# Shaping a nanobody interface against a short-chain dehydrogenase/reductase

A site built largely from loops and helices poses a mixed chemical problem. Its nonpolar side chains lie among charges and exposed backbone groups, and a binder that covers the former must compensate for any water it strips from the latter. The target here is a putative short-chain dehydrogenase/reductase (SDR) from Actinomycetes, and the binder is a nanobody of 125 residues.

Target sequence: MTLDGKSVVITGAATGIGRGITECVVKAGARVTLVGRREEPLRDLADRYGPAVAYVAQDVSAPGAAERIVATAADRFGGVDAVVNNAGLARFGRLDESDPALFDAMFAVNVRAPAELVRRALPHLRARRGSVVNISSVGAVLSMPGRSFYGATKAALNSLTRSLARELAPDVRVNAIMPGPVDTPMWNETGLDEAATERLRVDLRSSTPMGRFGEDTEIGRWVCMLLDPESSGWVTGALIPVDGGRTA

Starting nanobody: QVQLVESGGGSVQAGGSLRLSCAASGKTGDIYFMGWFRQAPGKEREGVAALNVNRGSTYYADSVKGRFTVSLDNAKNTVYLQMNSLKPEDTALYYCAAIQIHLLPGGGLKLTAYWGQGTQVTVSA

The predicted pose of the binder on its target:
Amino acid sequence: MTLDGKSVVITGAATGIGRGITECVVKAGARVTLVGRREEPLRDLADRYGPAVAYVAQDVSAPGAAERIVATAADRFGGVDAVVNNAGLARFGRLDESDPALFDAMFAVNVRAPAELVRRALPHLRARRGSVVNISSVGAVLSMPGRSFYGATKAALNSLTRSLARELAPDVRVNAIMPGPVDTPMWNETGLDEAATERLRVDLRSSTPMGRFGEDTEIGRWVCMLLDPESSGWVTGALIPVDGGRTA
Amino acid sequence: QVQLVESGGGSVQAGGSLRLSCAASGKTGDIYFMGWFRQAPGKEREGVAALNVNRGSTYYADSVKGRFTVSLDNAKNTVYLQMNSLKPEDTALYYCAAIQIHLLPGGGLKLTAYWGQGTQVTVSA
Repeated sequence: MTLDGKSVVITGAATGIGRGITECVVKAGARVTLVGRREEPLRDLADRYGPAVAYVAQDVSAPGAAERIVATAADRFGGVDAVVNNAGLARFGRLDESDPALFDAMFAVNVRAPAELVRRALPHLRARRGSVVNISSVGAVLSMPGRSFYGATKAALNSLTRSLARELAPDVRVNAIMPGPVDTPMWNETGLDEAATERLRVDLRSSTPMGRFGEDTEIGRWVCMLLDPESSGWVTGALIPVDGGRTA
Repeated sequence: QVQLVESGGGSVQAGGSLRLSCAASGKTGDIYFMGWFRQAPGKEREGVAALNVNRGSTYYADSVKGRFTVSLDNAKNTVYLQMNSLKPEDTALYYCAAIQIHLLPGGGLKLTAYWGQGTQVTVSA
């Protein structure tokens, strides 16, 4: 197993792509600390994977969050070998309709919390020659009206990734994945008829050269590769699109 | 939240024309898709015409192609349905819908649909 016995912290672990990341990392043999705001989804996920998985119901942007997360991982698994920053907040709107408080909230979750978690985990990561994977977005590089605040946070996370990669080398590798659109099971909540739903799905995937949405495990397998020093030990500071060609 | 207000419905003789309007208000950022749906008595609601707000791509049900035209006034967040050569089978309650699509931080999609109250179109023989 490529991550056998490694202690991995995953934020946003029970939602969206976080489920696919968690599945791949656990199957790679890691011990995992799941982080998310709601306890029930985390508990359900931990129950599925068994004693190799712990969880912390925690808003990553709250004061003291990073300390509690690292302490839990250290207490349960002896330390931290890797951090996957996947927790995020996305709120959209035109600039003239947007609340500055939403900007601050998105930066707190998408940028400051990843930096603080890495900072608090850093003694562990250095001692273990660990790694960090930040989940960014194609939104960091695509111009998308109505998503300017979100895109700004992901561009900032990309910049943070590159700066920390240089600063923490050779001891700690820091990389980012930029996912494109990943399919979810939310289509039947719209009230659209079957034909209208299919037209919408076709329209959404038409800007993706591979002609389909990604799956959460397609992101998760890339996370595992970037966490494994045998696979990617020469890779740091990378911003890797996993997007079906969306940003090519 | 998004509120949708339809207008322009009414009665017309076969072969006539009507123009429906749907004004969107509220948090209209990230509206991706706007369109018209209709429900005749005893039938399920069906899509009639729609457009992608950003790219302008349009879609029409086969039963209305060539007779109906959907268009958008972006400055007013208003979608229109021009209905020409109306037939008695076009009689229905016409609804406006708007779909917001969010790309979640990890790349997943979240869709939220908003529906108007509907405006009646009646076409007499």

All structures and outcomes described here are computed rather than measured. Residues are numbered sequentially along each chain, not by an antibody convention. Each variant is made from, and compared with, the best design so far, called the parent.

## CDR3 and the neighbouring CDR1

The first variant carries L111P, and its evaluation predicts far better binding to the target. The starting nanobody cannot be placed reliably, whereas the variant settles with its CDR3 residue P111 against target M186, W187 and T190. Proline offers a compact nonpolar ring and restricts the backbone, so it may hold the loop in a shape that suits this patch. The edit is carried forward.

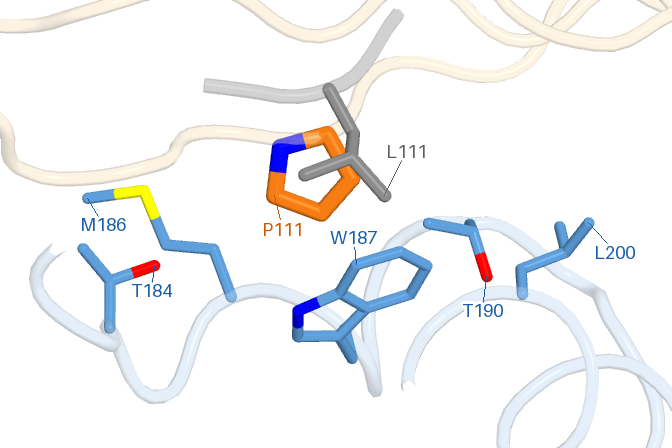
L111P beside target M186, W187 and T190, with the old side chain in gray, the new one in orange and target residues in blue. Throughout, dashed lines are the polar contacts of just the one model drawn; the discussion ignores those that don't recur across predictions.

Binding after Y32F+P105N is predicted to be better than that of the parent. Binder P105 only rests on target G88, while N105 keeps that contact and hydrogen-bonds to target Y150, K154 and the backbone of N86. An amide both donates and accepts hydrogen bonds, which suits such a polar cluster. In CDR1, F32 extends the tyrosine's contact with target L204 to L200 and D203. Binder L109 gains packing on target V182, although binder D30, F33 and Y59 lose some of theirs. The credit cannot be divided, and both edits are kept.

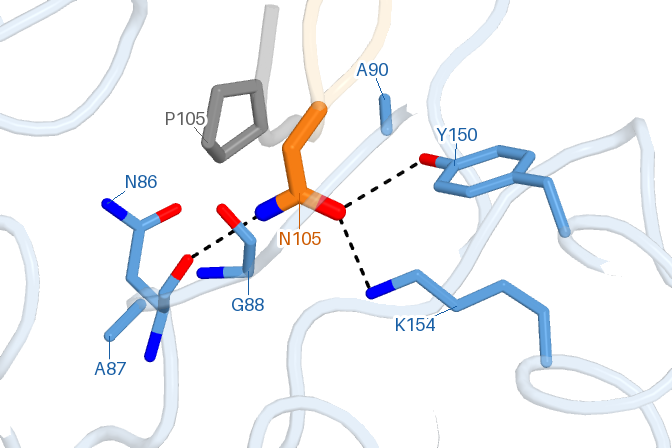
P105N among target N86, G88, Y150 and K154.

The expected effect of L103F+L109I on affinity is beneficial. Binder position 103 leaves target F92 for R147 and P181, both plausible partners for an aromatic face. Binder I109 retains the leucine's backbone hydrogen bonds to target V182 and T184 and its packing on P181, V182 and F213, and it also reaches W187 and L204. The differently branched side chain may fit this hydrophobic surface more fully, though neither edit is tested alone. Both join the parent.

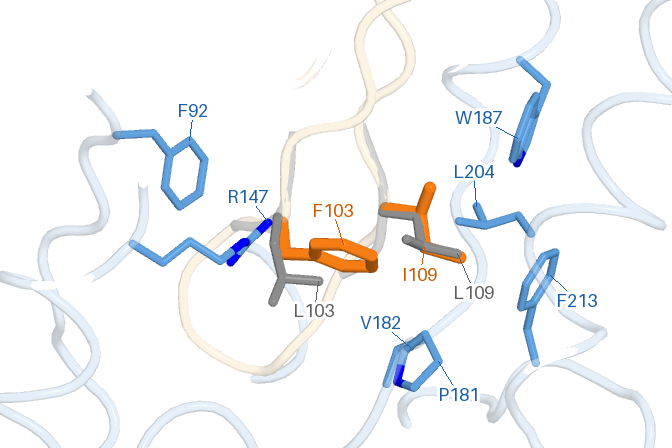
L103F and L109I with target F92, R147, P181, V182, W187, L204 and F213.

Given H102E+N105S, the model expects greatly diminished binding. Binder H102 lies against target F92, but the glutamate finds no stable partner. Binder S105 still meets target G88 yet loses the asparagine's hydrogen bonds, probably because it is too short to span the cluster. Packing by binder F32 and F103 also recedes. Either edit could be responsible, and neither is retained.

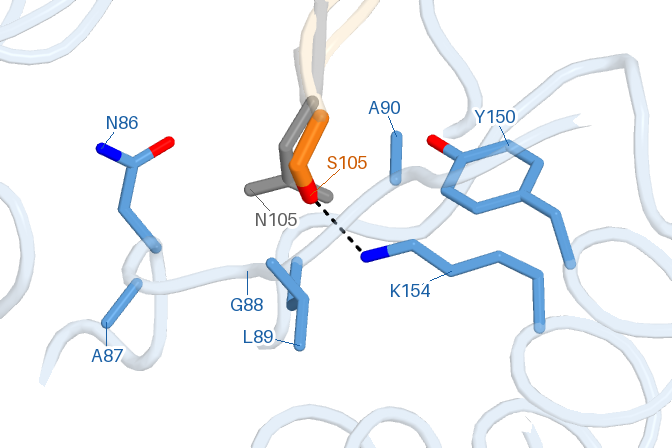
N105S near target N86, G88, Y150 and K154.

If I101P+A113G is introduced, the parent is predicted to remain by far the better binder. In the parent, I101 sits on target W187 and L204, and A113 on target T190. The variant has no dependable placement, so its contacts cannot be read. Proline constrains the backbone and glycine loosens it, and either might disturb CDR3 as well as remove packing. The parent stands.

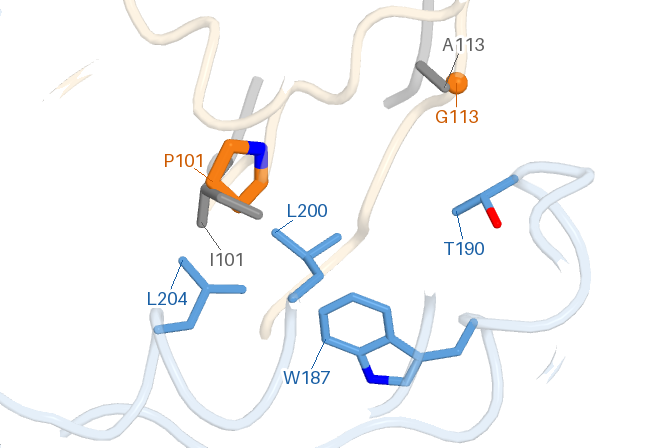
I101P and A113G with target W187, T190, L200 and L204.

## The helix around target R199 and D203, and nearby loops

Evaluating F33I suggests poorer predicted binding. The binder's CDR1 residue F33 covers target R199 and L200, whereas isoleucine only grazes L200, presumably lacking the ring's reach. Binder Y59 also loses its packing and hydrogen bond with target D203. New contacts, including a salt bridge from binder R55 to D203, do not appear to compensate, and the edit is dropped.

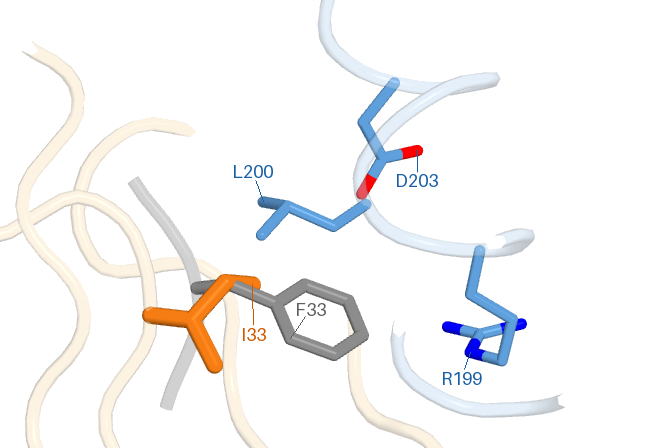
F33I against target R199, L200 and D203.

Modelled binding after F33I+G106S is far worse than the parent's, and no reliable complex emerges. Since F33I alone is less damaging, the serine appears to add a penalty, at least in this combination. Binder G106 lightly brushes target I17, I135, Y150, P179, G180 and V182. There may be little room for a side chain, or the loop may need a backbone conformation that favors glycine. Both edits are discarded.

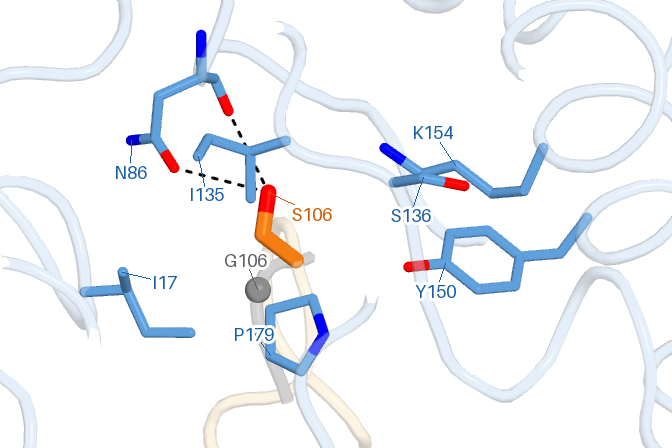
G106S amid target I17, I135, Y150 and P179.

The computed effect of Y59K on affinity is detrimental. In the binder's CDR2, Y59 lies against target R199 and D203 and hydrogen-bonds to the latter. Lysine keeps only the contact with R199, itself positively charged, and binder F32 and F103 lose packing while F33 gains some. Losing the link to D203 is a plausible cause, and the tyrosine stays.

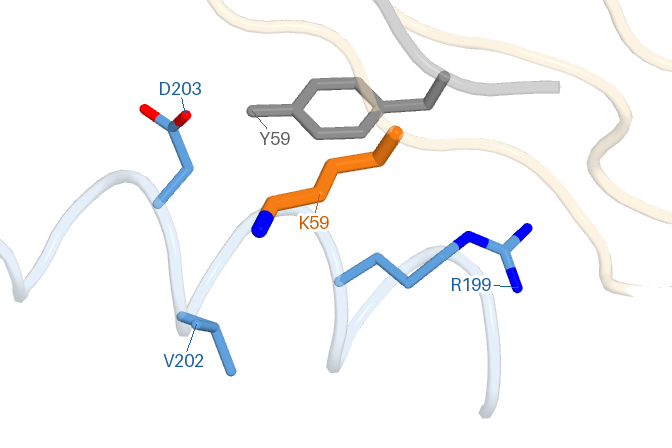
Y59K beside target R199, V202 and D203.

With F32Y+P111I, the model expects much weaker binding. Binder Y32 keeps the phenylalanine's contacts and adds a hydrogen bond to target D203. Binder I111 holds target W187 and reaches L200 but gives up M186 and T190, and binder L104 also leaves M186. The result fits the earlier advantage of proline over leucine, although the tyrosine's share is unknown. The parent is unchanged.

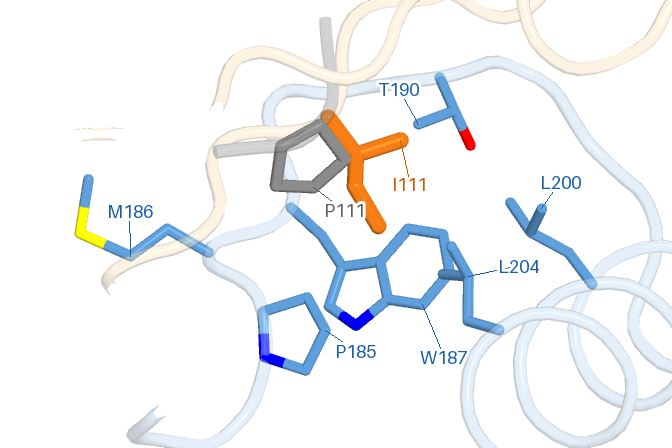
P111I with target M186, W187, T190 and L200.

Should F33A+I99W be made, the parent is expected to outperform it by a wide margin. Binder F33 and I99 both meet target L200, with F33 also on R199 and I99 on L192. The variant cannot be positioned with confidence. Alanine may leave a gap, and tryptophan may be too bulky for the isoleucine's place. Neither edit is adopted.

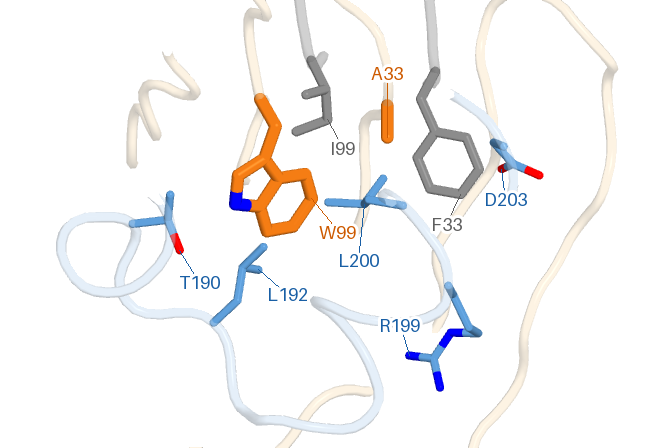
F33A and I99W around target L192, R199 and L200.

Assessment of D30M+Y59R predicts poorer binding. Binder D30 only skims target F92 and P145, while methionine makes fuller contact with F92 and meets G146. Binder R59, however, loses the tyrosine's interactions with target D203 and brings its positive charge close to target R199. The resemblance to Y59K points toward the arginine without isolating it, and the pair is set aside.

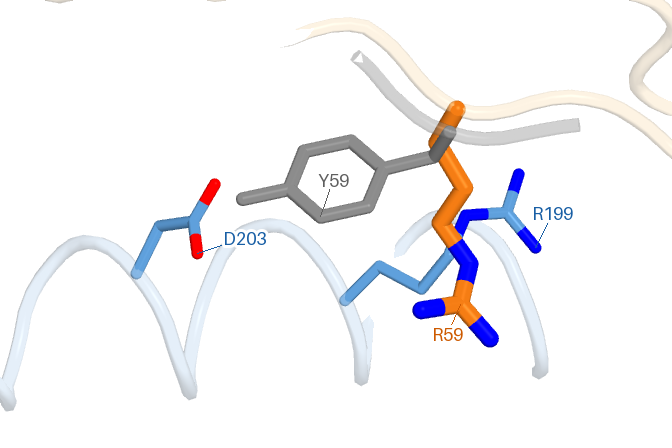
Y59R next to target R199 and D203.

## The loops around target M186 and G88

Binding after K110S is predicted to be on par with that of the parent. Binder K110 leans on target M186, and serine preserves only a trace of that contact. The lysine's packing therefore seems to contribute little. With no clear gain, the parent keeps K110.

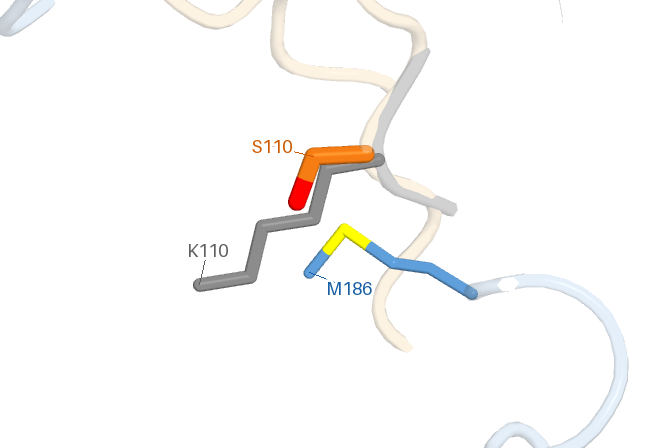
K110S beside target M186.

The expected effect of N52D+K110R on affinity is strongly detrimental. Binder R110 meets target M186 as lysine does. In CDR2, N52 is in slight contact with target D203, and aspartate sets a like charge beside it. Binder I109 also loses target L204, while binder R45 and R55 gain polar contacts. Given the tolerance for serine at 110, repulsion from D52 is the likelier explanation, though a bulky arginine is not ruled out. Neither edit is kept.

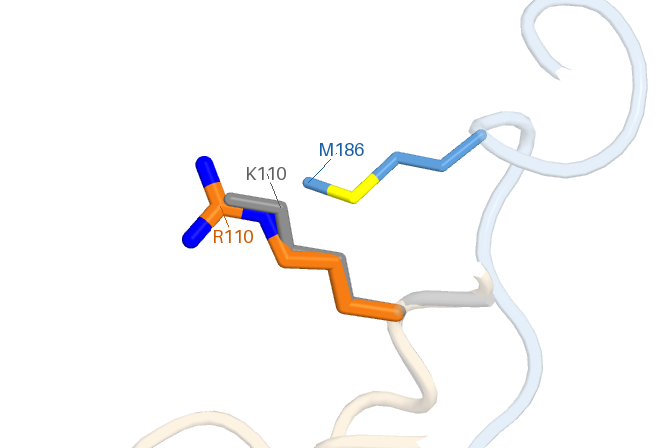
K110R beside target M186.

Given I101V+N105E, the model anticipates sharply reduced binding. The nanobody shifts on the target, and its V101 merely grazes target F92 instead of covering W187 and L204. Binder E105 abandons target N86, Y150 and K154 for a salt bridge with R37 and hydrogen bonds to the backbones of R37 and G88. Binder G107 loses its backbone pairing with target V182. The new polar contacts apparently cannot replace the original arrangement, and the variant is rejected.

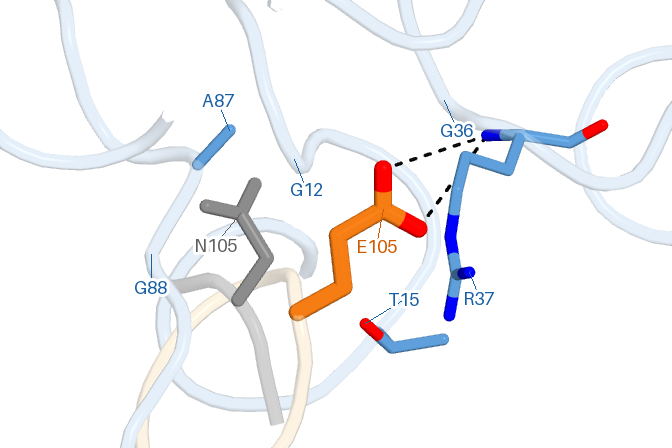
N105E with target R37, A87 and G88, the old binder being laid onto the new pose.

If I99W+I109D goes ahead, the parent is predicted to be much the stronger binder. As with the earlier variant containing I99W, no trustworthy binding geometry is found. The tryptophan may crowd target L192 and L200, while aspartate would put a charge where binder I109 meets the nonpolar target residues P181, V182, W187, L204 and F213. Either could suffice, and both are left behind.

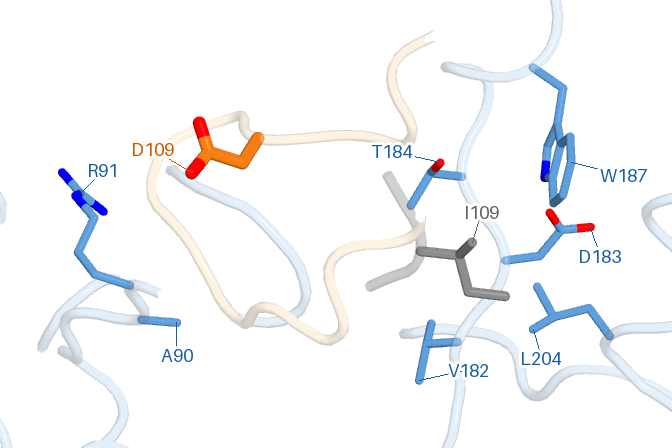
I109D near target V182, W187 and L204, the variant being laid onto the parent's pose.

## CDR2 and the helix face

Evaluation of Y59E predicts far poorer binding. Binder E59 forms a salt bridge with target R199, and binder R55 forms one with target D203, but the tyrosine's packing and hydrogen bond on D203 disappear. That loss is shared with lysine and arginine at this position, which suggests that the tyrosine's fit matters more than charge pairing. The contacts do not explain why the penalty is so large. The edit is not adopted.

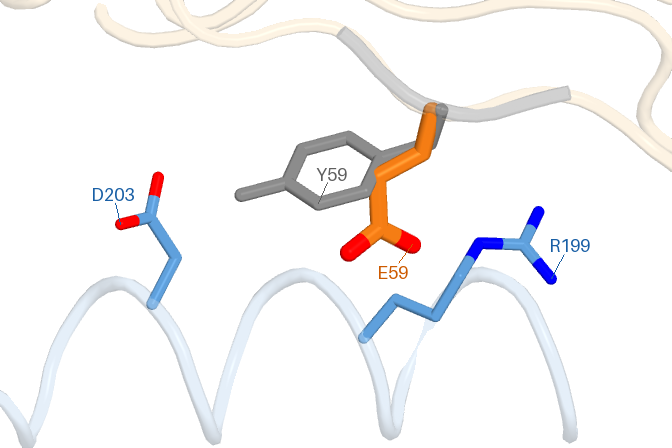
Y59E facing target R199 and D203.

## The interface as a whole

The best design carries Y32F+L103F+P105N+L109I+P111 in place of the original L111, that is, the edits of the first three variants. It is predicted to bind far better than the starting nanobody, with moderate confidence in the modelled interface.

Final nanobody: QVQLVESGGGSVQAGGSLRLSCAASGKTGDIFFMGWFRQAPGKEREGVAALNVNRGSTYYADSVKGRFTVSLDNAKNTVYLQMNSLKPEDTALYYCAAIQIHFLNGGGIKPTAYWGQGTQVTVSA

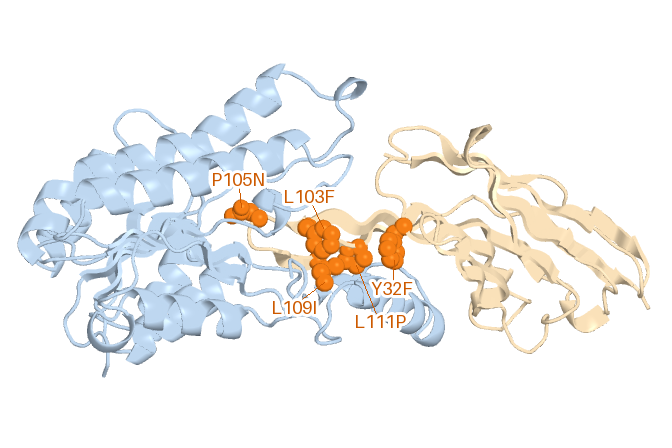
The final complex, with the target in pale blue, the binder in pale orange and side chains that differ from the start as orange spheres.

The predictions favor a CDR3 that combines nonpolar packing with well-placed hydrogen bonds. Proline at binder position 111, against target M186, W187 and T190, has the clearest individual support. Paired edits support asparagine at binder 105 for the target's N86, Y150 and K154, isoleucines at binder 101 and 109 for its W187 and L204, and phenylalanine at binder 103 for its R147 and P181. Binder 106 appears best left as glycine, whereas 110 tolerates serine.

Along the target helix bearing R199, L200 and D203, the predictions favor the binder's aromatic F33 and Y59, with less direct support for F32 and I99. The binder's framework residues F37, G47 and W115 also touch the target but are untested. The changes to avoid are a charged residue at binder 59 and a smaller side chain at 33, and probably also bulk at 99 and acids at 52, 102, 105 or 109. A new salt bridge is no assurance of better predicted binding when it comes at the cost of existing packing and hydrogen bonds.